A binder for this site on a glyoxalase from Alphaproteobacteria has to satisfy several kinds of chemistry at once. The surface spans helices and neighbouring loops, where acidic and basic side chains lie close to hydrophobic ones and to exposed backbone. Covering a charged or polar group strips away its water, a cost that a well-placed partner can repay.

The target sequence is: MTQNFKPQNMPTLIPYLTVSQAEESIRFYEKAFGFKLTNPPAKNDKGQISHVEMSYLDIQIMFTPEGVWDSIHKTPNNLGIIMPISLYLYTLDVDKLYEQALAHGAISIREPADEFWGDRFCQLKDIDGYLWSFATHVNKA

The starting binder is an antibody Fv, with these heavy and light variable domains: VH: DVQLQESGPSLVKPSQTLSLTCSVTGDSITEGEWSWIRKFPGNRLEYMGYVLGEGYTHYNPSLKSRISITRDTSKNQYYLDLNSVTTEDTATYYCANLDKNYWGQGTLVTVSA VL: DIVLTQSPATLSVTPGNSVSLSCRASQSIRRTLHWYQQKSHESPRLLIKAVSILESGIPSRFSGSGSGTDFTLSINSVETEDFGMYFCQQANPLTDTFGGGTKLEIK

Structure prediction before any mutation:
Amino acid sequence: MTQNFKPQNMPTLIPYLTVSQAEESIRFYEKAFGFKLTNPPAKNDKGQISHVEMSYLDIQIMFTPEGVWDSIHKTPNNLGIIMPISLYLYTLDVDKLYEQALAHGAISIREPADEFWGDRFCQLKDIDGYLWSFATHVNKA
Amino acid sequence: DVQLQESGPSLVKPSQTLSLTCSVTGDSITEGEWSWIRKFPGNRLEYMGYVLGEGYTHYNPSLKSRISITRDTSKNQYYLDLNSVTTEDTATYYCANLDKNYWGQGTLVTVSA
Amino acid sequence: DIVLTQSPATLSVTPGNSVSLSCRASQSIRRTLHWYQQKSHESPRLLIKAVSILESGIPSRFSGSGSGTDFTLSINSVETEDFGMYFCQQANPLTDTFGGGTKLEIK
């Protein structure tokens, strides 16, 4: 009998974020970054959204709003910090994603540019202060 | 190319349910955010709510107890149901995907006895 | 809710003159402000996204500026096809809102 240590088709590493408002984050990650819901949001006994899963290509993120699981985990904005981790994602067209993201509330940290390591790359801050890096690998032929 | 077409009754009696269909051709509704927007007499626009291609919905709080937006991906259609209408719900109703700049032609719905 | 207040409500202009339309938000919306045109019996048409980015196919006589709470749509040398309604719209946070509109009409 073979035992699977994780659900089928789940990535082995999944960023799990604390967000300010789950409904705002669902809309933001879909409209700004192109993530999609993989399941209906889970709700607790109070009817509050308690867990969200969204995918982009072969990766997923998960998130929960502040105050649902504990009182100490907060967003980077509410902690008043510059996030020391950047989530680095490859996308088909980083220029298009960048423009879409700005139109939907992302904050530009770095505009798209070709970088010496072979990626066309930008950096964005999301509505809760998380740092994202998006890149399209470019062929310098 | 992409077309959004509203369909449904042009006249609805007070207290009834207003039901509209948006038929989408040229693109799939399985992705993105699909909205209903209405324009009242006097040119005021109101964003009513949306359904994501995945089925998740969000409604304008002013309408939350009366509104339902659903979709049928097999027909590539999404729907508006607005319950308990009054004459104040008389408006031109648009289906739209604002991110892709898709708009229907609009359909005037009059609520009168 | 975020309220968008447009002014003036009506603007009469002779073709060839330039105009500016104002949109003011009740709180900061950063750069999530978009401008639409609607002519009689037509659907709204996106002109400018994210304050100042001109939509493909829109004439360069249209421009947008502003940030935070105060935004402006400018039309240099108004043409006869420019008459109609103009709306600002914010795309954040949960529910979009529209301004009350400015009617641009021939003087």

Residues are numbered sequentially along each chain, not by an antibody numbering scheme. Nothing here has been measured: all structures and all effects on binding are a model's predictions. Each step applies one or more swaps to the best design so far and is compared with it.

Step 1 combines heavy-chain E33D+L52V with light-chain T32R+L94I. Heavy-chain E33 forms salt bridges with target R27 and K31, and heavy-chain L52 rests against target E30. Light-chain T32 touches target H104, while light-chain L94 lies against target E23 and E24 and hydrogen-bonds through its backbone to target R27. Predicted binding is much weaker, so the starting design stays. The model finds no reliable pose. A shorter acid may fall short of its partners, or arginine may crowd the threonine's spot, but the effects cannot be separated.

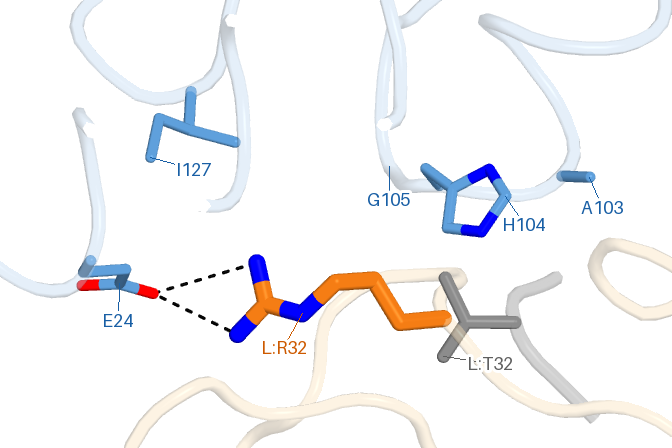
Light-chain T32R near target A103, H104 and G105, with the old side chain gray, the new one orange and target residues blue. Here and below, any dashes link polar atoms that lie close in one sampled model; the discussion ignores those that don't recur across predictions.

Step 2 tries heavy-chain E31V+E33V+Y56F and light-chain N92K. Heavy-chain E31 pairs with target K36, heavy-chain E33 with target R27 and K31, and heavy-chain Y56 covers target I26, L37 and P41. Light-chain N92 only grazes target H104 and G105. The set is dropped, with far weaker predicted binding and no dependable structure. Valine cannot form salt bridges, so leaving the target's basic residues without these partners is a plausible cause.

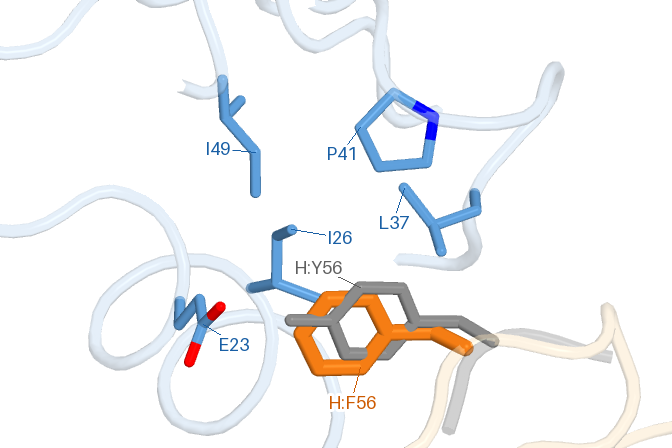
Heavy-chain Y56F, laid onto the earlier design's pose, near target I26, L37 and P41.

Step 3 makes light-chain P93E+D96S in CDR-L3, where the proline sits against target E24 and the aspartate forms a salt bridge with target R27. Again predicted binding is much weaker, and the swaps are discarded. The complex cannot be placed with confidence. The pair removes a counter-charge for the arginine and probably puts an acid beside an acid, and either could hurt.

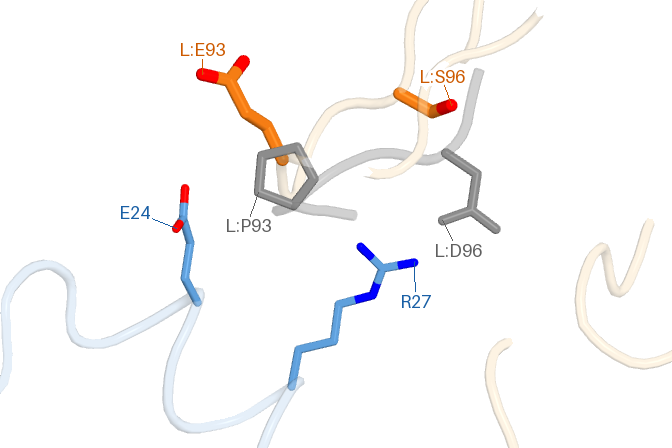
Light-chain P93E+D96S with target E24 and R27.

Step 4 is heavy-chain Y56I alone, replacing the CDR-H2 ring that lies across target I26, L37 and P41. Predicted binding becomes far weaker, and tyrosine stays. No trustworthy pose emerges, but a single swap makes the attribution clear. Isoleucine is hydrophobic too, so this patch probably needs the reach and broad face of the ring as well.

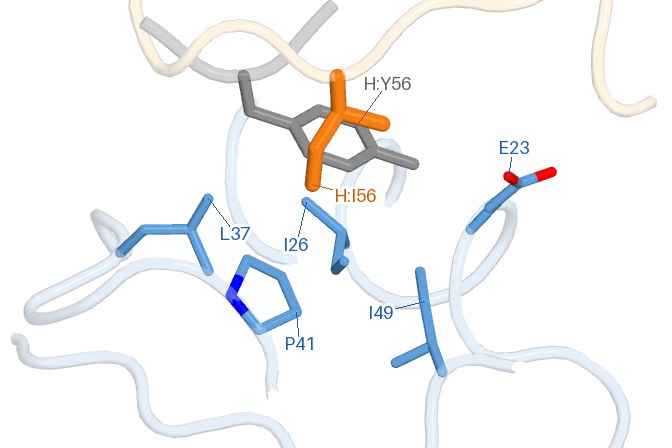
Heavy-chain Y56I with target I26, L37 and P41.

Step 5, heavy-chain Y50D, changes a CDR-H2 tyrosine that leans on target R27. The result is weaker predicted binding, and the swap is not kept. The aspartate does form a salt bridge with the arginine, but heavy-chain G32 loses its backbone hydrogen bond to target E30. Since the arginine already has acidic partners, another may be worth less than an aromatic surface against its side chain.

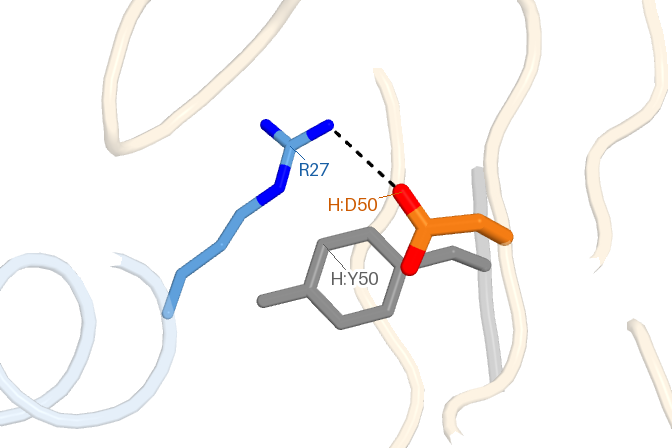
Heavy-chain Y50D with target R27.

Step 6 is light-chain R30K in CDR-L1, where the arginine hydrogen-bonds to the backbone of target G105 and touches target I107. Predicted binding is stronger, and this becomes the best design so far. Lysine makes the same contacts, so they do not explain the gain, though its smaller charged tip may fit more easily.

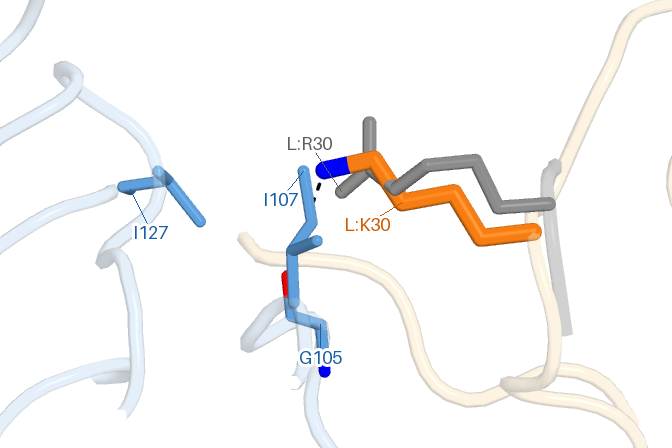
Light-chain R30K with target G105 and I107.

Step 7 brings together heavy-chain E54I+H58N and light-chain R31F+P93N. Heavy-chain E54 touches target K36 and hydrogen-bonds to the backbone of target L37, but sits near the like charge of target E30. Heavy-chain H58 brushes target E23, light-chain R31 brushes target L102, and light-chain P93 rests on target E24. With predicted binding weaker, none is retained. The isoleucine lies against target L37 and N39 without the hydrogen bond, and light-chain N93 trades the proline's packing for a backbone bond to target R27. Heavy-chain E33 now sits close to target E30, so one repulsion may simply have replaced another.

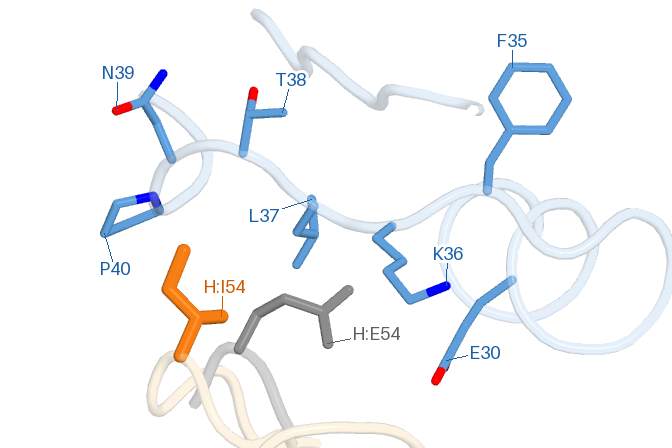
Heavy-chain E54I with target E30, K36, L37 and N39.

Step 8 pairs heavy-chain G53S with light-chain T95V. The CDR-H2 glycine has no lasting contact with the target, and the CDR-L3 threonine only skims target R27. This time predicted binding is stronger, and both swaps carry forward. The serine hydrogen-bonds to target E30 and the backbone of target L37, and touches target K36. Heavy-chain E54 now lies along target T38 and N39, clear of target E30, while the valine remains peripheral. The new bonds and eased repulsion could explain the gain, but this step isolates neither swap.

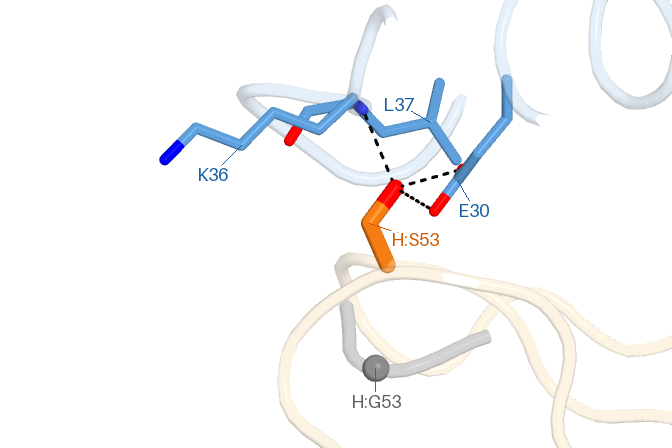
Heavy-chain G53S with target E30, K36 and L37.

Step 9 tests heavy-chain Y50P+L52Y+Y56L with light-chain R31Y. The three CDR-H2 residues rest, in order, on target R27, target E30 and the target's I26, L37 and P41 patch, while light-chain R31 hardly reaches target L102. Predicted binding turns out much weaker, and the set is rejected. The proline makes no stable contact, heavy-chain Y52 only grazes the helix, and the leucine keeps just target I26. Light-chain Y31 does settle against target L102, but that apparently cannot offset so much lost CDR-H2 packing.

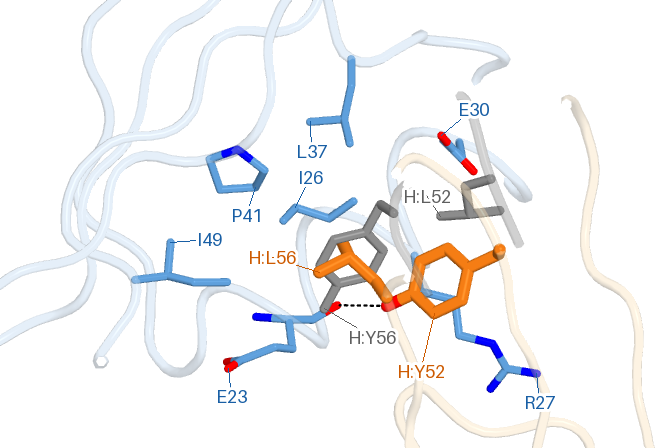
Heavy-chain Y56L+L52Y with target I26, R27, E30, L37 and P41.

Step 10 joins heavy-chain E33Y to light-chain I53P+A91P+L94I. Heavy-chain E33 bridges target R27 and K31. Light-chain I53 touches target E99, light-chain A91 skims target A103 and H104, and light-chain L94 lies on target E23 and E24. The variant is set aside, its predicted binding far weaker and its pose unresolved. Every variant replacing heavy-chain E33 has fared this way, though always alongside other swaps, and here the prolines could also distort their loops.

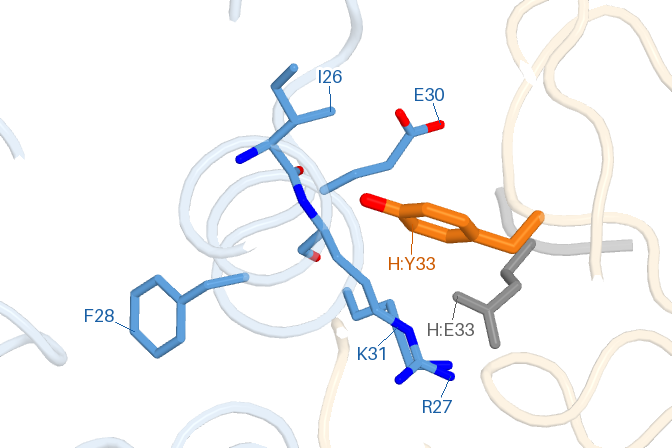
Heavy-chain E33Y, laid onto the earlier design's pose, near target R27, E30 and K31.

Step 11 makes heavy-chain E31D+G32D+E54Q and light-chain N92G. Heavy-chain E31 pairs with target K36, the backbone of heavy-chain G32 bonds to target E30, and heavy-chain E54 lies along target L37, T38 and N39. The backbone of light-chain N92 now bonds to target R27. Stronger predicted binding makes this the best design so far. All four new residues preserve those contacts. Elsewhere, heavy-chain Y47 hydrogen-bonds to target R27 and heavy-chain D99 to target Q100, while light-chain K49 loses a salt bridge to target E99. The gain may reflect a small resettling of the interface, and no single swap can claim it.

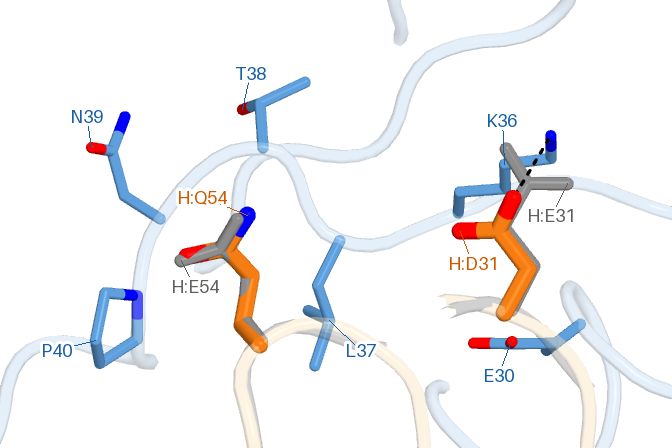
Heavy-chain E54Q+E31D with target K36, L37, T38 and N39.

Step 12 is light-chain G92V+L94N. Both old residues bond to target R27 through their backbones, and the leucine also covers target E23 and E24. Predicted binding comes out weaker, so neither swap stays. The backbone bonds survive, but the leucine's packing disappears, and light-chain K30 loses its hold on target G105 and I107. Lost nonpolar contact or a shift caused by the branched valine could be responsible.

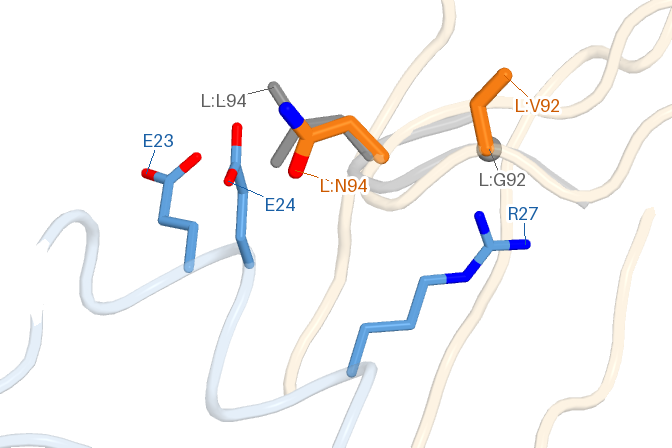
Light-chain L94N+G92V with target E23, E24 and R27.

Step 13, heavy-chain S53G, removes the serine that hydrogen-bonds to target E30 and the backbone of target L37. Predicted binding is essentially unchanged, and the serine is retained. Glycine merely brushes target L37, so those bonds seem to add little here, perhaps because they only replace bonds to water. That is a reason not to credit the serine alone for step 8.

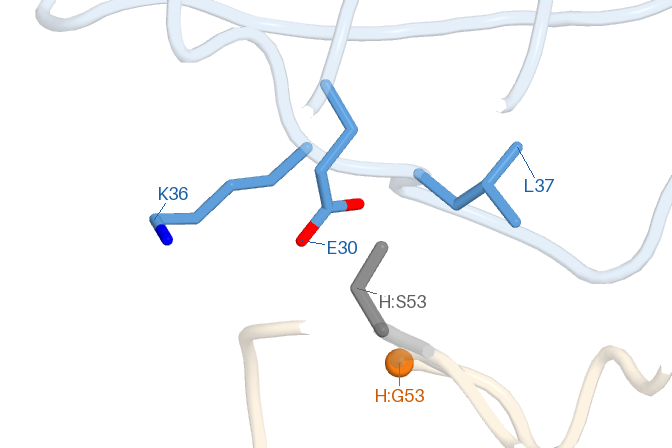
Heavy-chain S53G with target E30, K36 and L37.

Step 14 combines heavy-chain S53W with light-chain T32Y. The serine sits between target E30 and L37, and the threonine rests on target A103 and H104. Much weaker predicted binding rules the pair out. The model offers no credible pose, and one or both rings are probably too large for the space available.

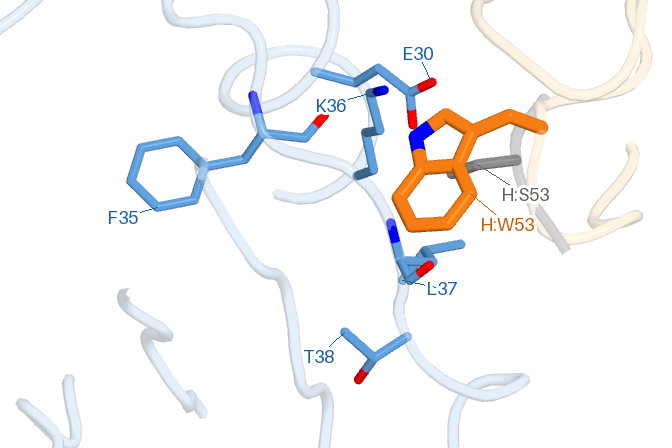
Heavy-chain S53W, laid onto the earlier design's pose, near target E30, K36 and L37.

Step 15 is light-chain R31M, at a CDR-L1 position in faint contact with target L102 and A103. Predicted binding stays about level, and arginine remains. Methionine touches the same residues just as lightly, suggesting that charge matters little at this edge.

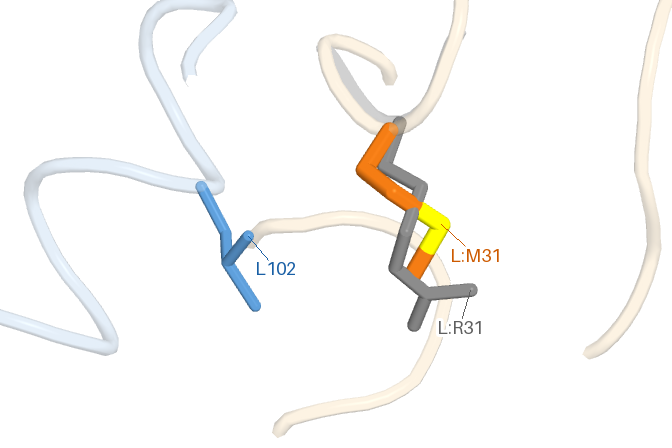
Light-chain R31M with target L102.

Step 16, light-chain P93Y, replaces the proline that sits against target E24. Predicted binding is weaker, and the proline stays. Despite its size, tyrosine hardly reaches the glutamate. Some contacts appear elsewhere, but heavy-chain Y47 and light-chain G92 lose their hydrogen bonds to target R27. Proline probably helps hold CDR-L3 in a shape that fits the helix.

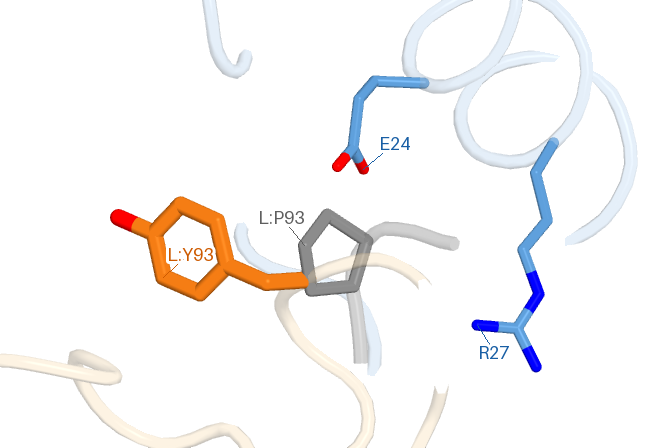
Light-chain P93Y with target E24 and R27.

The best design overall comes from step 11 and carries heavy-chain E31D+G32D+G53S+E54Q and light-chain R30K+N92G+T95V. Its interface is modelled with confidence, and its predicted binding is much stronger than that of the start.

Its sequence is: VH: DVQLQESGPSLVKPSQTLSLTCSVTGDSITDDEWSWIRKFPGNRLEYMGYVLSQGYTHYNPSLKSRISITRDTSKNQYYLDLNSVTTEDTATYYCANLDKNYWGQGTLVTVSA VL: DIVLTQSPATLSVTPGNSVSLSCRASQSIKRTLHWYQQKSHESPRLLIKAVSILESGIPSRFSGSGSGTDFTLSINSVETEDFGMYFCQQAGPLVDTFGGGTKLEIK

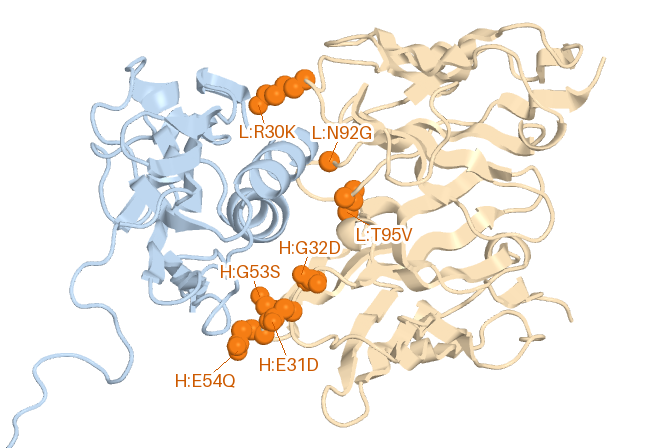
The whole final complex, with the target pale blue, the binder pale orange and side chains that differ from the start as orange spheres.

Against this target, the predictions favor acids facing the basic residues: heavy-chain E33 and light-chain D96 at target R27, heavy-chain E33 and D99 at target K31, and an acid at heavy-chain position 31 for target K36. That pattern rests on contacts and combined swaps. Single swaps give firmer support for tyrosine at heavy-chain 56 over target I26, L37 and P41, tyrosine at heavy-chain 50 against target R27, proline at light-chain 93 beside target E24, and lysine at light-chain 30 near target G105 and I107.

More tentatively, the predictions favor leucines at heavy-chain 52 and light-chain 94, small residues at heavy-chain 53 and light-chain 32, and a polar residue at heavy-chain 54 along the target loop. Light-chain 31 has some latitude. They argue against removing the central acids, forcing bulk into close-fitting positions, and giving up aromatic packing for a smaller side chain, even one that adds a salt bridge.